Interviewer: The target is deoxyuridine 5'-triphosphate nucleotidohydrolase, with this sequence: MPCSEDIAAVSPSKRARPSEAPQRLRFMRLSEHATAPTRGSALAAGFDLYSAYDYTIPPMEKALVKTDIQIALPSGCYGRVAPRSGLAAKHFIDVGAGVIDEDYRGNVGVVLFNFGKEKFEVKKGDRIAQLICERIYYPEIEEVQGLEDTERGAGGFGSTGKN

The starting minibinder is: MTFEEMKDDEAFREELGRDAMRNPGFLREFMLRFYAAEEAARRAGSGEPVDFARFYRDFMAEQRRRQ

Folding the sequences together gives this model.
């Protein structure tokens, strides 16, 4: 009778946990001016968002830059609109009001602030921000009469832990 | 080093860009505080520009202490 020790020769299965990677960011163009969101690399934190129109943003002013896309975020995520590092570093462009709720179906707009000393030109098709899908919990809210202390909140004991 | 000289420095760009991407409001706080320092120097009658490199370094040191 053959020995079944071959089981020991097989490494524990590297059965990948069911991957969260198949979740998708779905989108639709609202006009011919839209550019599809893109990921700069497979591990990039977010998707590039593109301007659908031209804008000029004077120093210390802002503009609402339209992408002309709608999106459907993956279940359990909100969308965070974050600056592109290059625009922030070279031109001091920041993003305002960057939360997109999971159920938002309007035109995705990006508020850009120009904190630089020179006007900033946005051209149709420019990458203006990135969209990061961030997992969150949706707890129900509960009012209570008191809350437990924590190490941070209470002060008392344990800030060094090893005491 | 001046604002104009520093903004083209590659090491500066990489560091600032990472922090701006990772930390909401970082760039706004940095630039507004820089402009406030420039205004204070102007009101004090200084003809000297604010030392941008020193301001940046001091700002970054403060941010590290808050982490």
């Amino acid at each position: 009778m053959p020995c079944s020790e071959d089981i020991a020769a097989v490494s524990p299965s590297k059965r990948a946990r069911p991957s969260e990677a198949p979740q998708r960011l779905r989108f639709m163009r609202l006009s011919e001016h839209a550019t599809a969101p893109t990921r700069g690399s497979a591990l990039a934190a977010g998707f590039d968002l593109y301007s659908a129109y031209d804008y000029t943003i004077p120093p210390m002013e802002k503009a609402l830059v339209k992408t002309d896309i709608q999106i459907a975020l993956p279940s359990g995520c909100y969308g965070r609109v974050a600056p592109r590092s290059g625009l922030a570093a070279k031109h001091f462009i920041d993003v305002g009001a960057g939360v997109i709720d999971e159920d938002y179906r309007g035109n995705v707009g990006v508020v850009l602030f120009n904190f630089g000393k020179e006007k900033f030109e946005v051209k149709k098709g420019d990458r203006i921000a990135q969209l990061i899908c961030e997992r969150i919990y949706y707890p129900e809210i509960e009012e209570v009469q008191g809350l437990e202390d924590t190490e941070r909140g209470a002060g008392g004991f344990g800030s060094t832990g090893k005491n | 080093m001046t604002f104009e000289e520093m903004k083209d420095d590659e090491a500066f760009r990489e560091e600032l860009g990472r922090d701006a991407m990772r930390n909401p409001g970082f760039l706004r706080e940095f630039m507004l505080r820089f402009y406030a320092a420039e205004e204070a120097a102007r009101r004090a009658g200084s003809g000297e520009p604010v030392d941008f490199a020193r301001f940046y370094r001091d700002f970054m040191a403060e941010q590290r202490r808050r982490q």

Designer: Every structure and binding outcome discussed here is computed rather than measured.

Interviewer: What is the expected affinity change for the first candidate, G17P/M21Q?

Designer: A large predicted decrease. In binder helix 2, G17 grazes the target's S85 and A89, and M21 grazes R80, A82, P83 and Q130. The candidate has no reliable bound pose. Proline may disrupt the helix, but its effect can't be separated from glutamine's. We keep the starting design.

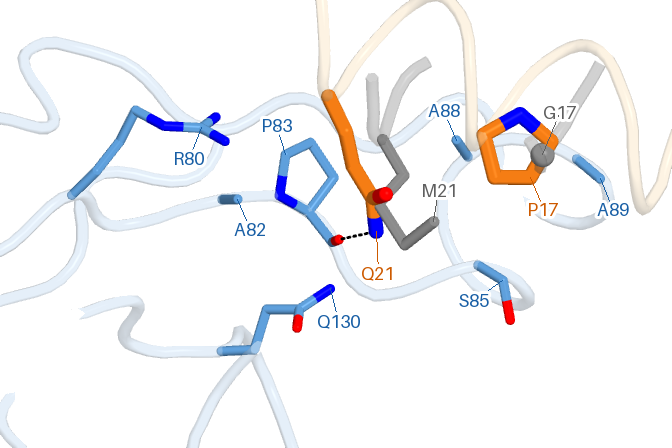
G17P/M21Q near target R80, A82, P83, S85, A89 and Q130, with old side chains gray, new ones orange and target residues blue. Only one of the repeated predictions is pictured each time, with dashes for its possible hydrogen bonds; the description keeps to bonds found in a majority of the models.

Interviewer: What would you expect from F3L/L27F?

Designer: Weaker binding, likely. F3, in binder helix 1, rests against target F92 and K117, while L27, in helix 3, meets A88, F92 and D94. Shrinking one and enlarging the other may spoil the fit around F92, though the new pose is too uncertain to tell. Neither is kept.

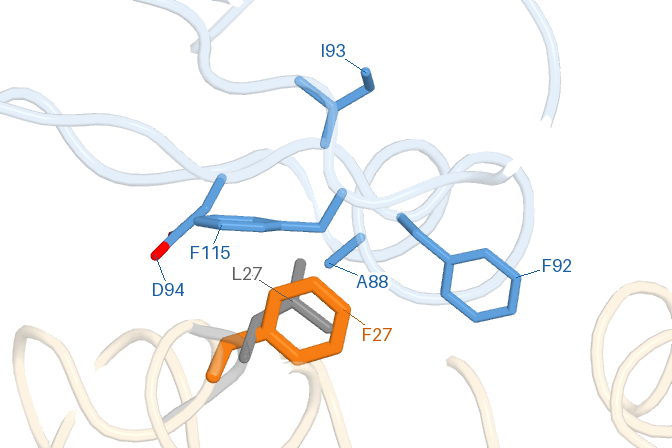
L27F beside target A88, F92, I93, D94 and F115.

Interviewer: Is the binder improved by R18A/M31E?

Designer: It appears not; predicted binding worsens sharply. Binder R18 has no lasting target contact, but M31, in helix 3, lies against the target's F92 and F115. A charge should be costly between those greasy rings, though both substitutions remain suspects. No dependable pose emerges, and we drop the pair.

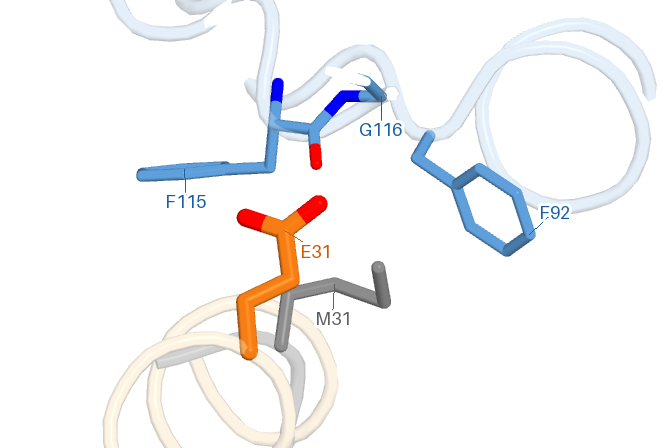
M31E laid onto the earlier design's pose, near target F92, F115 and G116.

Interviewer: Should I expect R13Q to boost binding?

Designer: Yes, a boost is likely. Both side chains at this helix 2 position touch target A89 and K90. Glutamine stays polar while removing a positive charge beside that lysine, which may relieve repulsion. Although binder K7 loses contact with target F92, this becomes the best design so far.

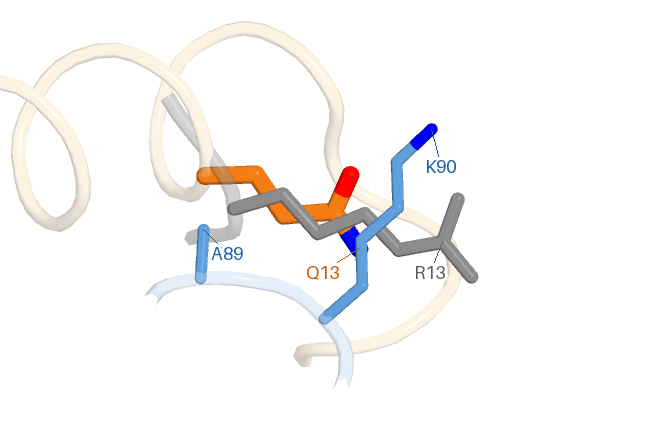
R13Q beside target A89 and K90.

Interviewer: Is binding worse or better with L16V/R42K?

Designer: Worse, by prediction. Binder position 16, in helix 2, touches target A89 as either leucine or valine, and position 42, in helix 3, has no steady contact either way. The contacts don't explain the decline. We stay with R13Q alone.

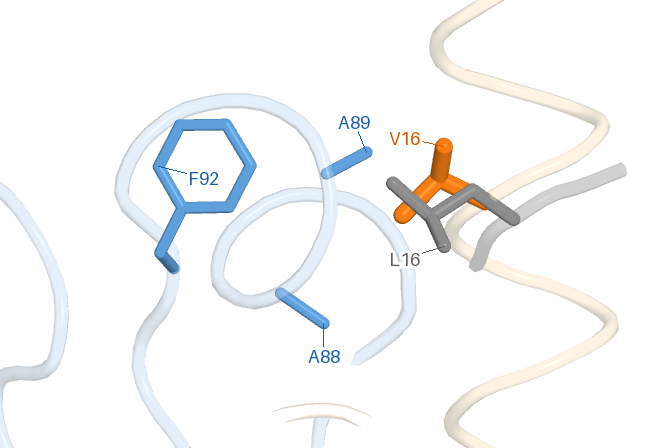
L16V near target A88, A89 and F92.

Interviewer: How is affinity expected to change with M21V/G47S?

Designer: It is predicted to increase. At this stage binder M21 leans on target Q130. V21 instead sits against S85, and its backbone forms a hydrogen bond to R80. The shorter side chain may let helix 2 settle closer. Binder loop position 47 has no steady contact before or after, but I can't divide the credit. Both carry forward.

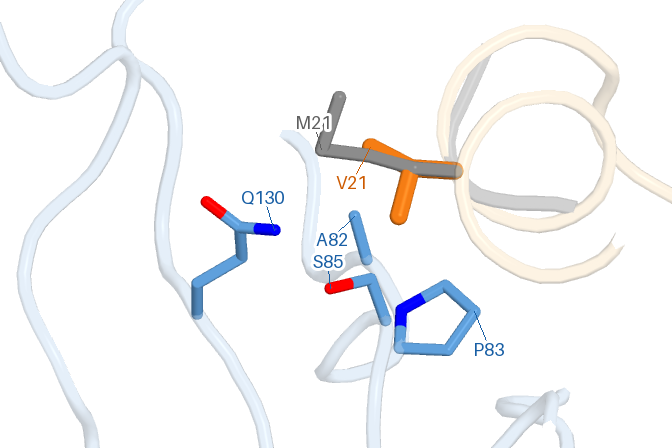
M21V among target A82, P83, S85 and Q130.

Interviewer: What would you expect if L16V/D19N were applied?

Designer: Stronger binding, probably. Where binder L16 rests on target A89, valine only brushes A88 and A89. Position 19, also in helix 2, holds no target contact in either form. The packing shifts elsewhere: binder F12 gains target F92 and L27 gains I93, while binder M6 and F52 lose F92. Both substitutions join the best design so far.

L16V appeared earlier in a pair predicted to bind less well. Its companion and the background both differ now, so its own effect is unresolved.

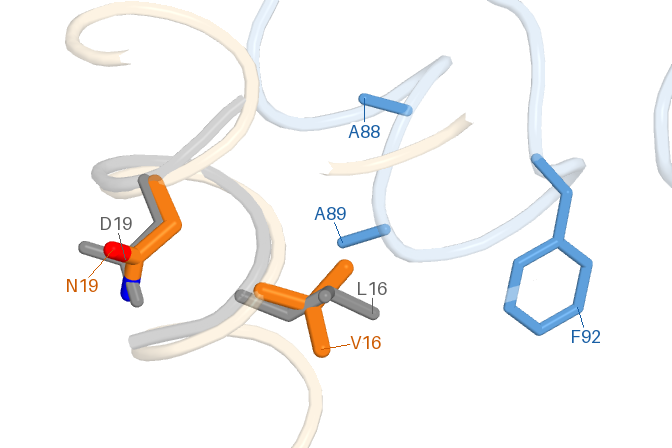
L16V/D19N, with target A88, A89 and F92.

Interviewer: Does M31W improve the binder?

Designer: It appears not; modelled binding becomes much worse. Like methionine, tryptophan touches target F92 and F115, but three other binder residues lose contacts: F3 with K117, F12 with F92, and L27 with I93. I infer that the rigid, bulky ring pushes its neighbours off the target. M31 stays.

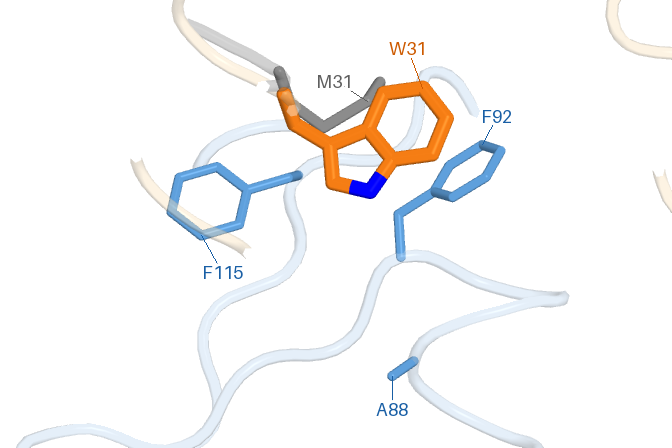
M31W against target A88, F92 and F115.

Interviewer: Should I expect a boost from Y35K/A61E?

Designer: No, expect a decline. Y35, in binder helix 3, touches target M60, F115 and K117 and hydrogen-bonds to the F115 backbone. Lysine retains only M60 and brings a positive charge near K117. That seems the likelier cause, since position 61, in helix 4, has no steady contact either way, but it isn't isolated. Neither is kept.

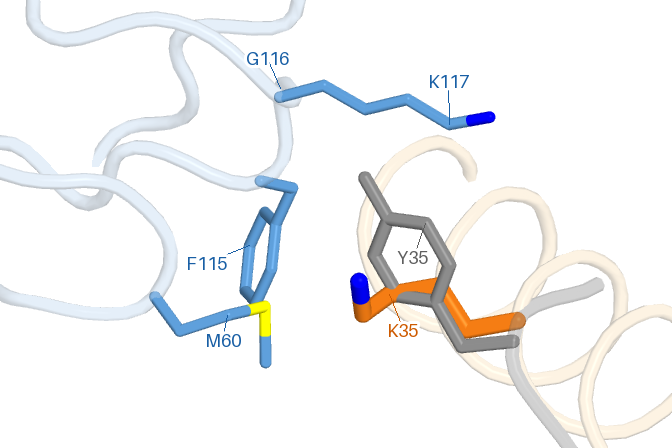
Y35K near target M60, F115, G116 and K117.

Interviewer: Is binding worse or better with Q13E/Q67H?

Designer: The prediction is worse. Binder E13 still touches target A89 and K90, but forms no salt bridge despite its opposite charge to the lysine. At the binder's tail, histidine loses Q67's faint contact with target T160. Either could matter, and both glutamines remain.

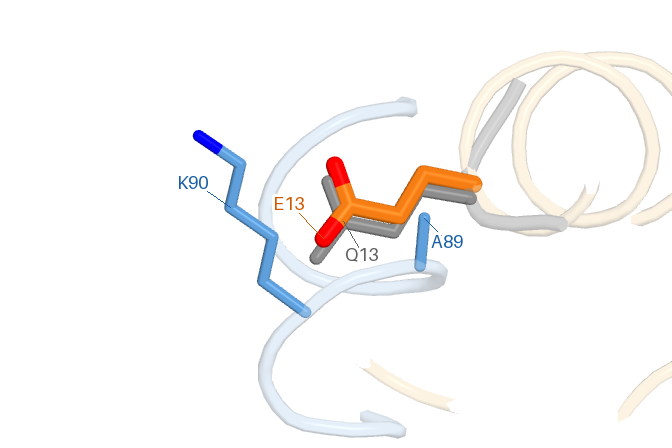
Q13E beside target A89 and K90.

Interviewer: What affinity change is expected for F30L?

Designer: A predicted increase. Neither side chain at this helix 3 position steadily touches the target, and binder Y35 even loses its packing against target F115. The contacts don't account for the gain; perhaps leucine fits better within the binder. This is now the best design so far.

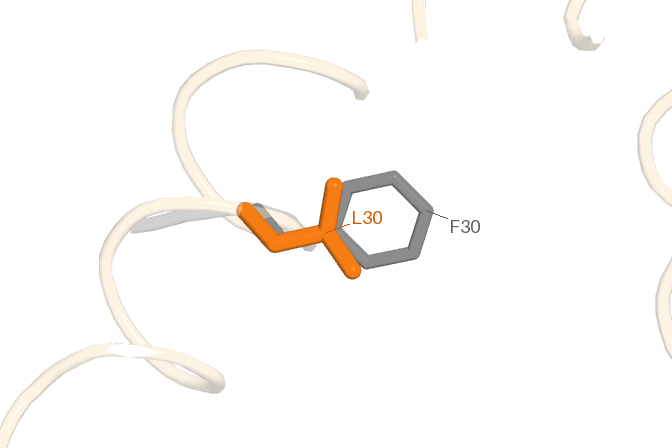
F30L, with no target residue close enough to be drawn.

Interviewer: What would you expect from Q63M?

Designer: Expect roughly unchanged binding. This position in binder helix 4 makes no persistent contact as glutamine or methionine, so the greasier side chain seems to have nothing to grip. We keep Q63.

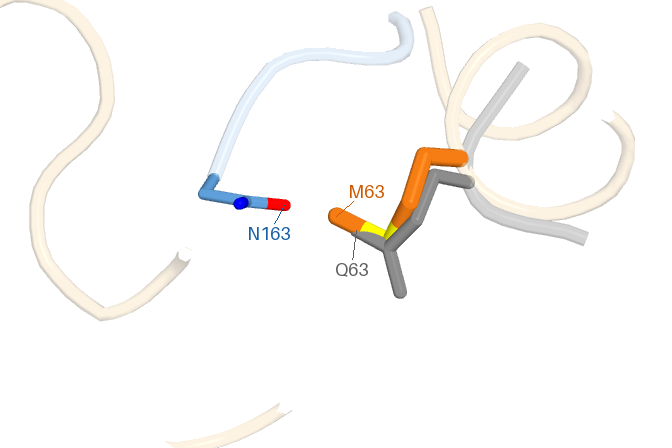
Q63M, with target N163.

Interviewer: Is the binder improved by F3M?

Designer: It appears not; predicted binding worsens. Methionine still reaches target F92 and K117, but a flexible chain may cover them less well than a flat ring. Binder E4 also comes near target E118, bringing two negative charges together. F3 stays.

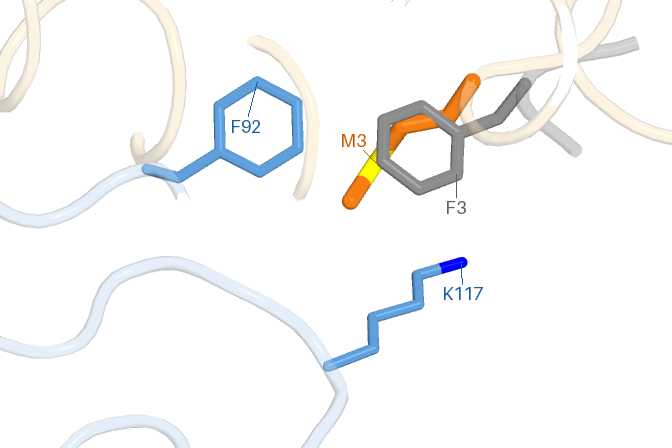
F3M against target F92 and K117.

Interviewer: Should I expect S46A/A61E to boost binding?

Designer: No, expect no real change. Neither binder position, 46 in the loop or 61 in helix 4, engages the target before or after. Binder Y35 regains its packing on target F115 without evident benefit, and we leave the pair out. Seeing A61E tolerated here adds to the suspicion that Y35K caused the earlier decline.

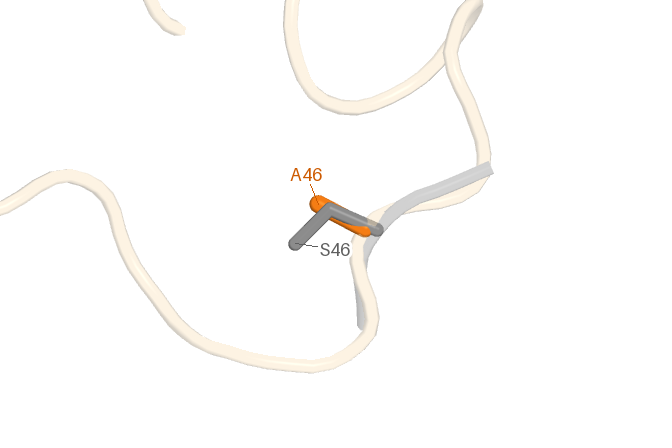
S46A, with no target residue near enough to show.

Interviewer: Is binding worse or better with Q63L?

Designer: Neither; it is predicted to stay about the same. Leucine, like glutamine and methionine, finds no steady target partner at this helix 4 site. Glutamine remains.

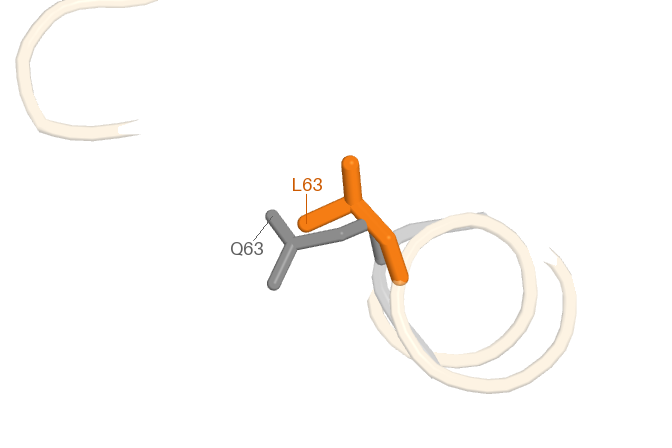
Q63L, with no target residue close enough to appear.

Interviewer: What is the expected affinity change for Q13M?

Designer: A large predicted decrease. Methionine touches target A89 and K90 just as glutamine does, so the contacts alone don't explain it. Taken with arginine and glutamate, it suggests that this site prefers a polar but uncharged side chain. We keep Q13.

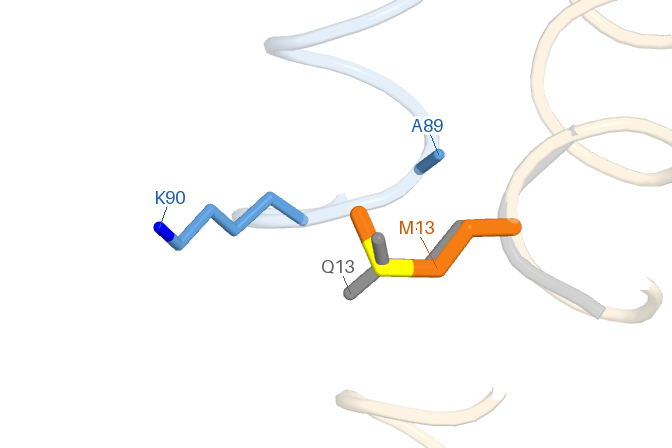
Q13M beside target A89 and K90.

Interviewer: What would you expect if M31E were applied alone?

Designer: Much weaker binding, likely. Binder M31 nestles against target F92 and F115, whereas the glutamate candidate has no trustworthy pose. This time the substitution is isolated, supporting the inference that these rings tolerate a charge poorly. Given the tryptophan result too, the site seems to need a hydrophobic side chain of moderate size. M31 stays.

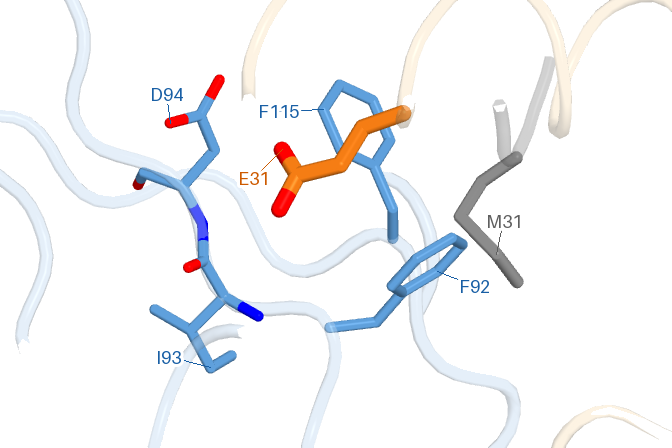
M31E near target F92, I93, D94 and F115.

Interviewer: Does F3L/F12L improve the binder?

Designer: It appears not; computed binding worsens. Binder L3 keeps the contacts with target F92 and K117, but L12, in helix 2, loses phenylalanine's hold on F92. Binder M6 gains a contact with that ring, and binder E4 again approaches the like-charged target E118. Losing aromatic packing is a plausible cause, though I can't apportion it. Both phenylalanines stay.

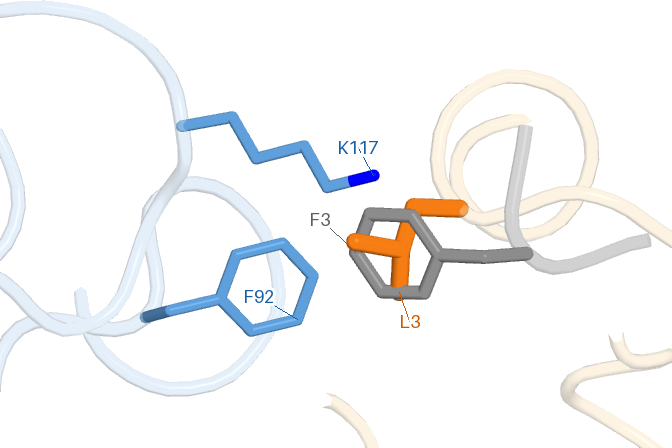
F3L against target F92 and K117.

Interviewer: Which design is best overall?

Designer: The one carrying R13Q/L16V/D19N/M21V/F30L/G47S. It is predicted to bind far better than the starting design, with a confidently modelled interface.

Its sequence is: MTFEEMKDDEAFQEEVGRNAVRNPGFLRELMLRFYAAEEAARRAGSSEPVDFARFYRDFMAEQRRRQ

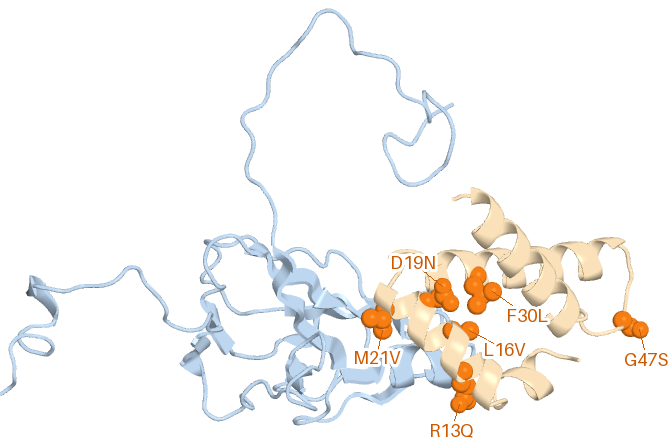
The whole final complex, with the target pale blue, the binder pale orange and side chains that differ from the start as orange spheres.

Interviewer: What does this target want from a binder?

Designer: The predictions favor hydrophobic cover for the target's F92 and F115. Binder F3, F12, L27 and M31 surround F92, while R28, M31 and L32 lie against F115. They favor keeping aromatic rings at 3 and 12, leucine at 27 and flexible methionine at 31, although 12 and 27 were changed only in pairs.

Around that patch, they favor neutral, polar Q13 beside target A89 and K90, and compact V21 against S85, with its backbone bonded to R80. Binder Y35 touches target M60 and K117 and hydrogen-bonds to the F115 backbone, while binder E38 forms a salt bridge with K117. Away from the interface, leucine is preferred to phenylalanine at binder position 30, and making 63 hydrophobic offers no predicted gain.

In the binder, the predictions argue against charge or extra bulk at 31, methionine at 3 or 13, and arginine at 13. On the less certain evidence of paired substitutions, they also discourage glutamate at 13, proline at 17 and lysine at 35.